Side-chain swaps in an antibody Fv against Clostridium excisionase

The target is excisionase from Clostridium: MEELLKEILVELRKNSEKENAGDKLTYTLKECSYISGIGLNTLQEEISKQNSDFPFFKIGKKVMVDKKLFHQWLENISMVHQELRK

The starting Fv, numbered sequentially along each chain, is: VH: EVQLVESGGGLVQPGRSLRLSCTASGFTFSSYLMSWVRQAPGKGLEWVAEIFSKAQSYHTEYAESVKGRFTISRDDSKSIVYLQMNSLRTEDTALYYCTREITVYLPGYVLPYYAMDVWGKGTTVTVSS VL: DIQMTQSPSSVSASVGDRVTITCRASQSIFKSLNWYQQKPGKAPKLLIYAASNLQSGVPSRFSGSGSGTDFTLTISSLQPEDFASYFCQQEYSSTDTFGGGTKVEME

Here is the predicted structure of the unmutated complex.
Amino acid sequence: MEELLKEILVELRKNSEKENAGDKLTYTLKECSYISGIGLNTLQEEISKQNSDFPFFKIGKKVMVDKKLFHQWLENISMVHQELRK
Amino acid sequence: EVQLVESGGGLVQPGRSLRLSCTASGFTFSSYLMSWVRQAPGKGLEWVAEIFSKAQSYHTEYAESVKGRFTISRDDSKSIVYLQMNSLRTEDTALYYCTREITVYLPGYVLPYYAMDVWGKGTTVTVSS
Amino acid sequence: DIQMTQSPSSVSASVGDRVTITCRASQSIFKSLNWYQQKPGKAPKLLIYAASNLQSGVPSRFSGSGSGTDFTLTISSLQPEDFASYFCQQEYSSTDTFGGGTKVEME
């Protein structure tokens, strides 16, 4: 029972994040991962590097990403054939 | 010597309020992220709240279990962090620690890591009817 | 909230033993994991930050490893002063959470 309820809550949050991501001006890093198909660990590593051009800002410890800048970043790394994680 | 000294604990009835204070010395208090962590008797550690420095606009965060009831604040001129605890419940019974969080940047990285490097000895809050 | 599952809940060991404690996060926290030691009646003490970085003044027999969801604290050769409780803590999300703790006690 409790395990099933936890599983349902996880699915409800995923659905909410998916719907909100379509309408939002900013994304969480988890939403960026879901939308782009890029692994969360890969995105985390990318934003952590000093030479990265990944767009983000913070509220406290939480990383936030501007929607337009995220899509521009995806377009840009594709155009220049950028290898992530290397 | 870096020190954190908590005070204001005591025995209170459920529904009542209590304000904890943590007096800091031996470091530049205004530059540090500060937190409260509690430990119920014989139990593990539970993070309660944190407050950032002025550089991050004194941003605060709370554990879900205390959100709406507890308020963390700080007075940089006195080097004190406070925890105002309202609507106390028996499950709030614990030893309350004040902590200092350091911000650490690893080489080649622009995002920091945080850790609680200094802890006080704690002040006991007992909520009982 | 990110749940931290720490195991074992206790371990009986002798001086000189190698002790391994694990911590698992309910989602990736990258390297945002700390380890603390707490002796009876005392405040916790930071041992390791950012998964694998030893805090100043902590003996080199302590080491940490892991990234993502699975993390390990290792005491390579247990000393009498290492009998204590150990807690992991994630600081990745807006709300910190601790593992349930591991009590290392004399066999």

All structures and outcomes here are model predictions rather than experimental results.

The first candidate carries heavy-chain V110Y. In CDR-H3, Val110 rests against target Lys49 and Gln50 and shares a backbone hydrogen bond with Ser48. Due to V110Y, the predicted interaction is undermined. The model cannot place the variant reliably, perhaps because a rigid ring fits this site poorly.

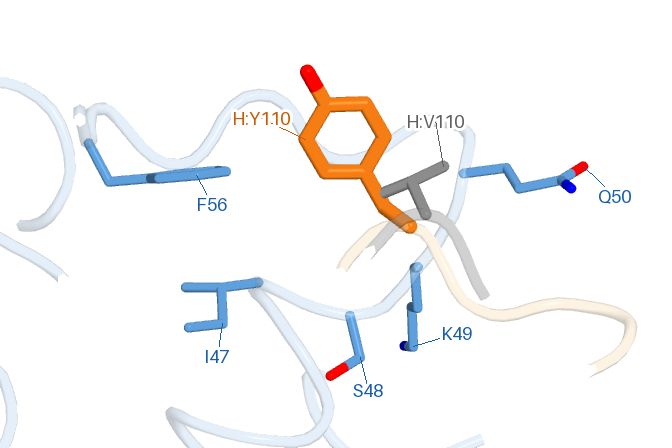
Heavy-chain V110Y is shown with the old side chain gray, the new one orange, and target Ile47, Ser48, Lys49, Gln50 and Phe56 blue. Each close-up shows one of several predicted models, with close polar atoms joined by dashes; the text goes by what most predictions agree on, which may be fewer bonds.

The starting design remains the parent, the best design so far, and receives heavy-chain Y114P. Tyr114 lies against target Lys61. By the model's reckoning, this variant is a weaker binder than the parent. Its position is uncertain, but proline removes the aromatic surface and may distort CDR-H3.

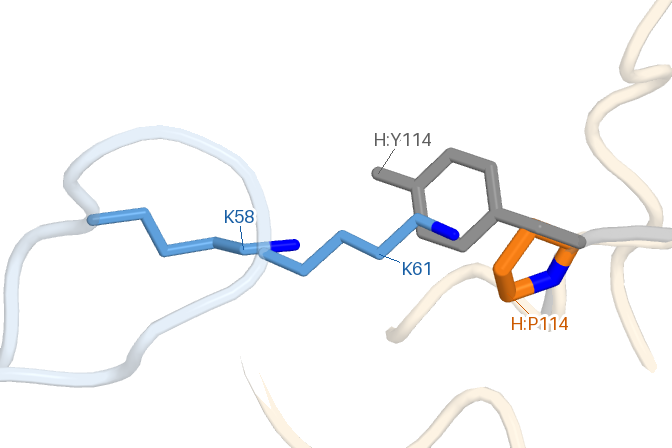
Heavy-chain Y114P is laid onto the parent's pose beside target Lys58 and Lys61.

Heavy-chain G108S changes a CDR-H3 glycine whose backbone hydrogen-bonds to that of target Gln50. With G108S in place, predicted binding is weaker than for the parent. No dependable complex emerges. The bond may require a backbone shape that glycine adopts most easily.

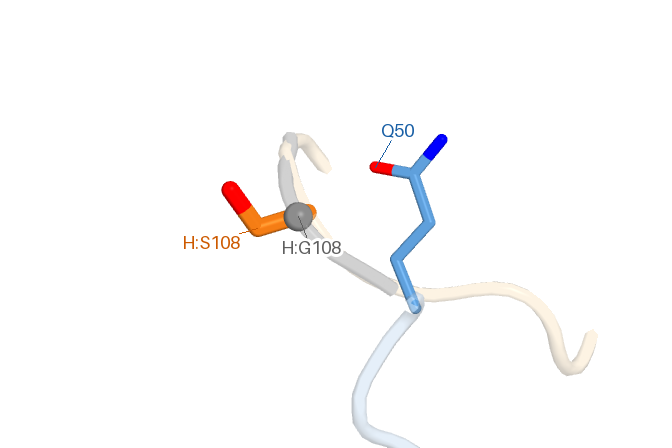
Heavy-chain G108S appears beside target Gln50.

The next candidate combines heavy-chain L111V and light-chain Y92R. Leu111, in CDR-H3, nestles among target Ile47, Ser48, Phe56 and Lys58, while Tyr92, in CDR-L3, touches and hydrogen-bonds to target Gln44. What the pair does to predicted binding, relative to the parent, is reduce it. The structure is uncertain, and this comparison cannot separate the shorter hydrophobic side chain from the exchange of a ring for a charge.

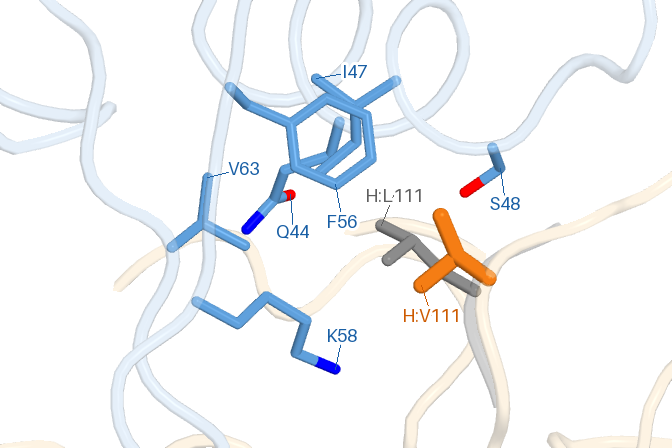
Heavy-chain L111V appears with target Gln44, Ile47, Ser48, Phe56, Lys58 and Val63.

Heavy-chain F52Y adds a hydroxyl to the CDR-H2 ring that covers target Gly60 and Lys61. The predicted call is that it reduces binding. No reliable geometry is available, though the hydroxyl may be crowded or buried without a partner.

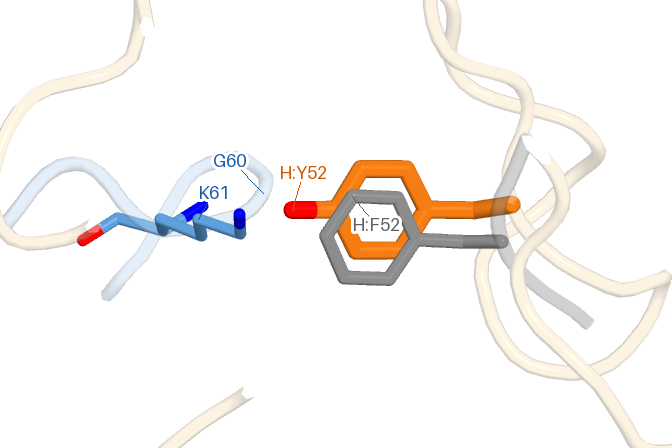
Heavy-chain F52Y is shown with target Gly60 and Lys61.

Heavy-chain G108Y returns to the glycine bonded to the backbone of target Gln50. Due to this swap, the modelled interaction is undermined, and the variant has no well-defined placement. Since small serine and large tyrosine both lose, glycine's flexibility or lack of a side chain probably matters.

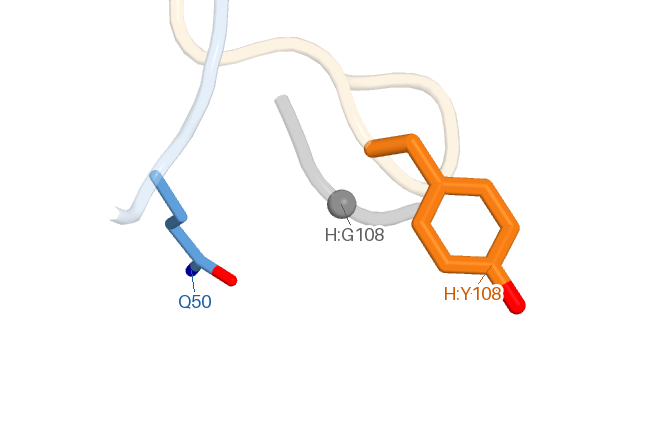
Heavy-chain G108Y is laid onto the parent's pose near target Gln50.

Heavy-chain V110R revisits the valine that meets target Ser48, Lys49 and Gln50. By the model's reckoning, this variant is a stronger binder than the parent, which it replaces. Arg110 keeps valine's contacts, leans on target Ser52 and Phe56, and hydrogen-bonds to the backbone of Ile47, Lys49, Ser52 and Phe54. Its flexible arm probably delivers hydrogen-bond donors to carbonyls exposed where a target helix gives way to a loop, as neither valine nor tyrosine can.

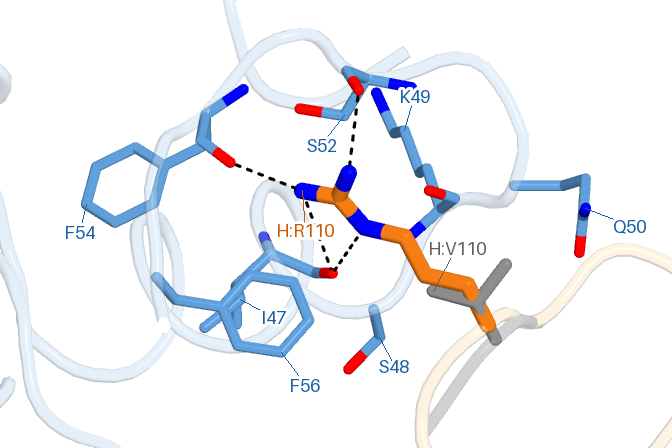
Heavy-chain V110R appears among target Ile47, Ser48, Lys49, Gln50, Ser52, Phe54 and Phe56.

Light-chain E91S and S94N come together in CDR-L3, where Glu91 only grazes target Lys61 and Ser94 only grazes Lys62. With both in place, predicted binding is stronger than for the parent, and both are carried forward. Ser91 still hardly meets the target, whereas Asn94 hydrogen-bonds to the backbone of target Ile59, Lys61 and Lys62. The amide's longer reach is a plausible explanation, although neither swap is tested alone.

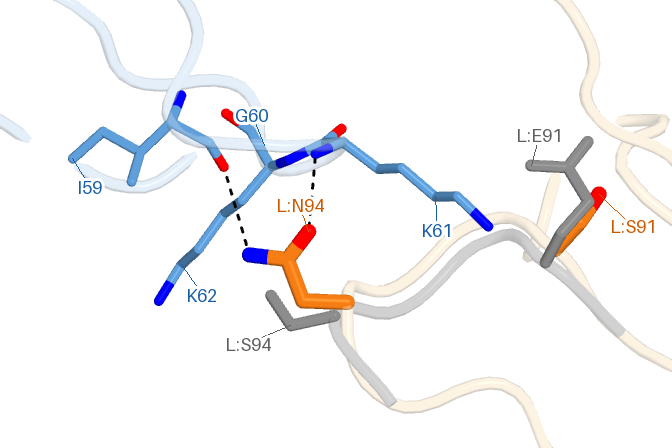
Light-chain S94N and E91S are shown with target Ile59, Gly60, Lys61 and Lys62.

Heavy-chain L111V now comes alone. In this parent, Leu111 sits against target Ile47, Ser48 and Phe56. What the swap does to predicted binding is reduce it sharply. Val111 touches the same residues, so the contacts do not explain the loss. Shorter, beta-branched valine may fill this largely hydrophobic patch less snugly.

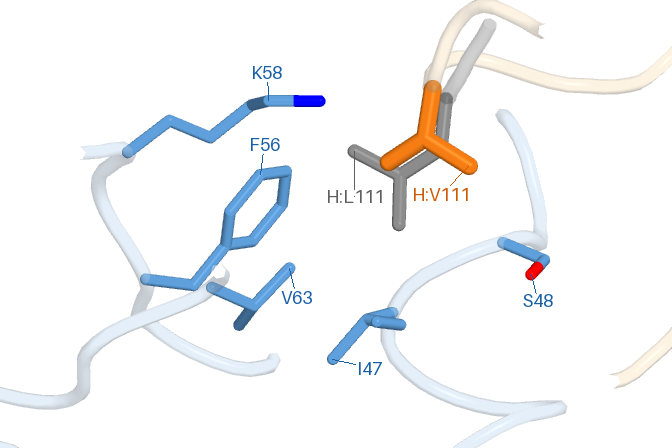
Heavy-chain L111V appears with target Ile47, Ser48, Phe56, Lys58 and Val63.

Light-chain Y92W replaces the tyrosine that rests on and hydrogen-bonds to target Gln44. The predicted call is that it enhances binding, and this candidate becomes the parent. Trp92 gives up the hydrogen bond but stays against target Gln44 and reaches Leu29 and Val63. The added hydrophobic contact appears to outweigh the lost bond.

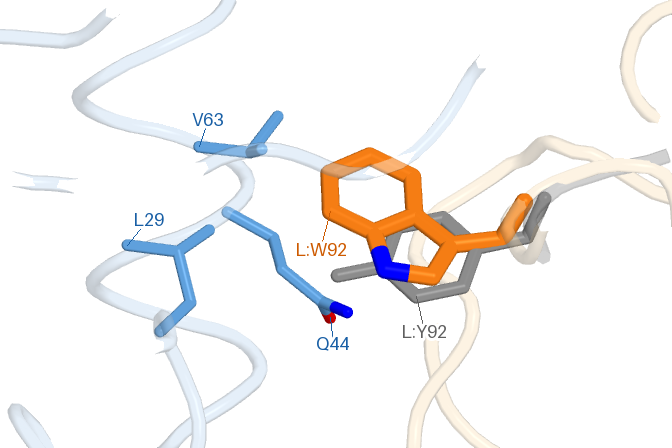
Light-chain Y92W is shown with target Leu29, Gln44 and Val63.

Another candidate pairs light-chain Q27D and N94S. Gln27, in CDR-L1, brushes target Lys30 and Leu40, while Asn94 bonds to the backbone of target Ile59, Lys61 and Lys62. Under these swaps, the predicted interaction is essentially undisturbed, and the parent stays. Asp27 forms a salt bridge with target Lys30, but Ser94 loses the backbone bonds and light-chain Trp92 loses contact with target Val63. The gain and losses may cancel.

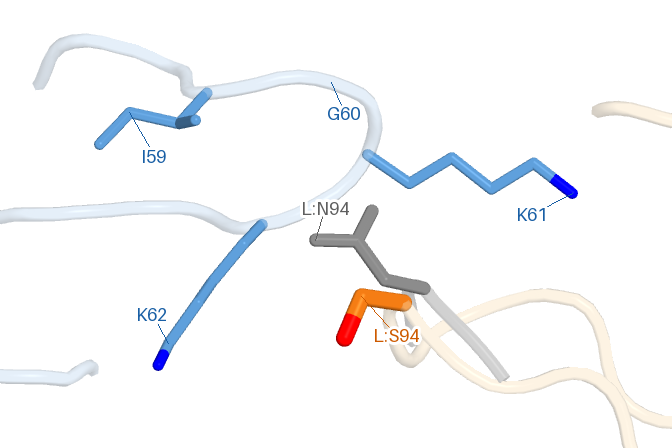
Light-chain N94S appears beside target Ile59, Gly60, Lys61 and Lys62.

Heavy-chain Y114R changes the tyrosine that flanks target Lys61 and, in this parent, also hydrogen-bonds to Lys58. By the model's reckoning, the variant is a far weaker binder than the parent. No trustworthy structure results. A positive charge near these lysines is probably repelled, and arginine, like proline earlier, sacrifices the aromatic ring.

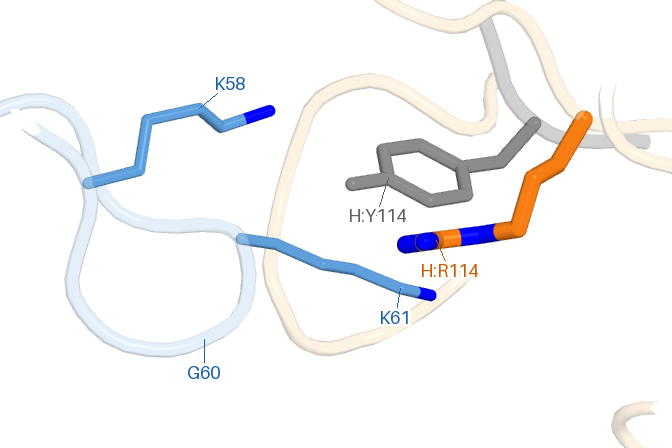
Heavy-chain Y114R is shown with target Lys58, Gly60 and Lys61.

Heavy-chain F52S puts serine in place of the ring over target Gly60 and Lys61. With this swap, predicted binding is weaker than for the parent. Ser52 makes no consistent target contact, and light-chain Trp92 parts from target Val63. Together with the tyrosine result, this suggests a preference for a wholly nonpolar ring.

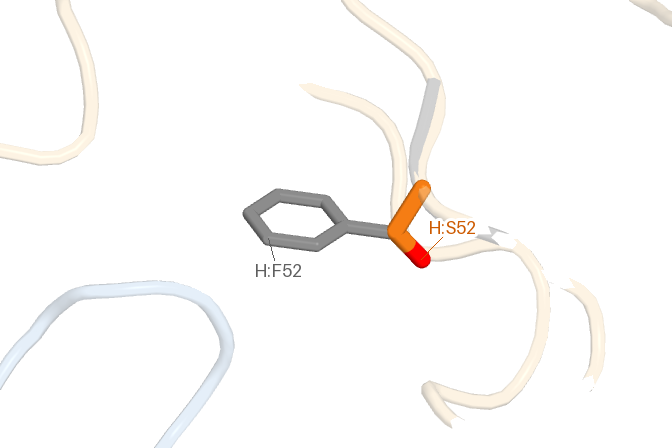
Heavy-chain F52S is shown with the parent laid onto the new pose and no target residue close enough to draw.

Heavy-chain L33P, in CDR-H1, is paired with light-chain S93R, in CDR-L3. Both original residues only skim target Lys61. What the pair does to predicted binding is reduce it greatly. Pro33 has no stable target contact, and Arg93 remains marginal. Light-chain Asn94 settles against target Lys61, while light-chain Trp92 loses target Val63. Proline may disturb the fold, or arginine may bring unwelcome charge toward the lysine, but their effects cannot be separated.

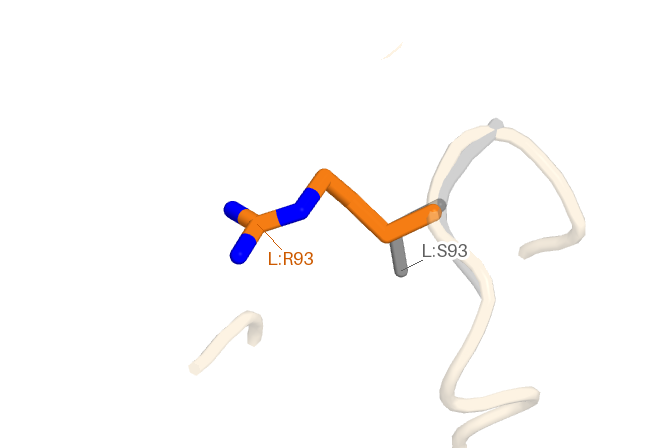
Light-chain S93R is shown with no target residue near enough to draw.

Light-chain S91R changes a serine at the fringe of target Lys61. The predicted call is that it reduces binding severely. Arg91 presses against that lysine, bringing like charges together. Heavy-chain Glu101 loses its salt bridge to target Lys61, heavy-chain Phe52 loses contact with the same residue, and heavy-chain Tyr114 loses its bond to target Lys58. Repulsion and crowding probably disrupt the pocket around the lysine.

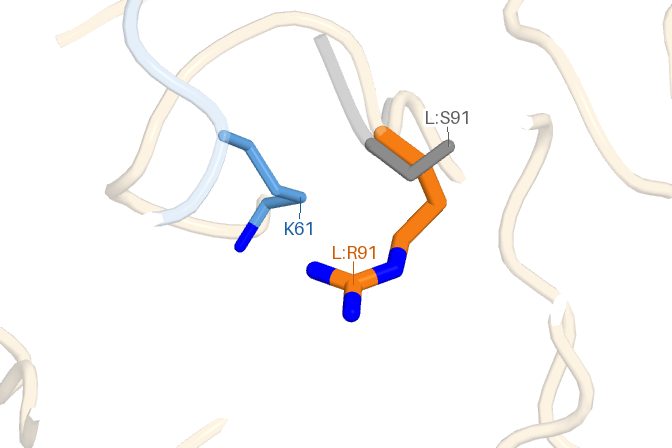
Light-chain S91R appears beside target Lys61.

The best design overall carries heavy-chain V110R and light-chain E91S, Y92W and S94N. Its interface is modelled with confidence, and it is predicted to bind far better than the start.

Its sequence is: VH: EVQLVESGGGLVQPGRSLRLSCTASGFTFSSYLMSWVRQAPGKGLEWVAEIFSKAQSYHTEYAESVKGRFTISRDDSKSIVYLQMNSLRTEDTALYYCTREITVYLPGYRLPYYAMDVWGKGTTVTVSS VL: DIQMTQSPSSVSASVGDRVTITCRASQSIFKSLNWYQQKPGKAPKLLIYAASNLQSGVPSRFSGSGSGTDFTLTISSLQPEDFASYFCQQSWSNTDTFGGGTKVEME

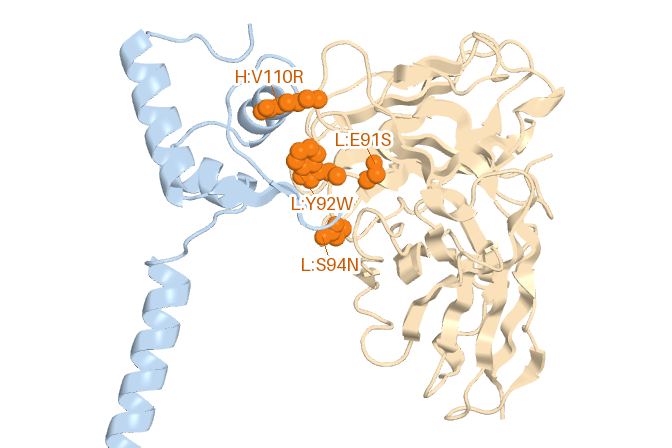
The whole final complex shows the target in pale blue, the binder in pale orange, and side chains that differ from the start as orange spheres.

The predictions favor an acidic, aromatic pocket for target Lys61, with salt bridges from heavy-chain Glu50 and Glu101 and light-chain Asp96, and walls formed by heavy-chain Phe52 and Tyr114. In CDR-H3, they favor glycine at 108, arginine at 110 to bond with the target backbone, and leucine at 111 against target Ile47 and Phe56. On the light chain, they favor a large aromatic at 92 and, less certainly because the swaps come paired, a small neutral residue at 91 with an amide at 94. They argue against positive charge near target Lys58 and Lys61 and, on the heavy chain, against adding a side chain at 108, placing tyrosine at 110, shortening Leu111, or altering the rings at 52 and 114.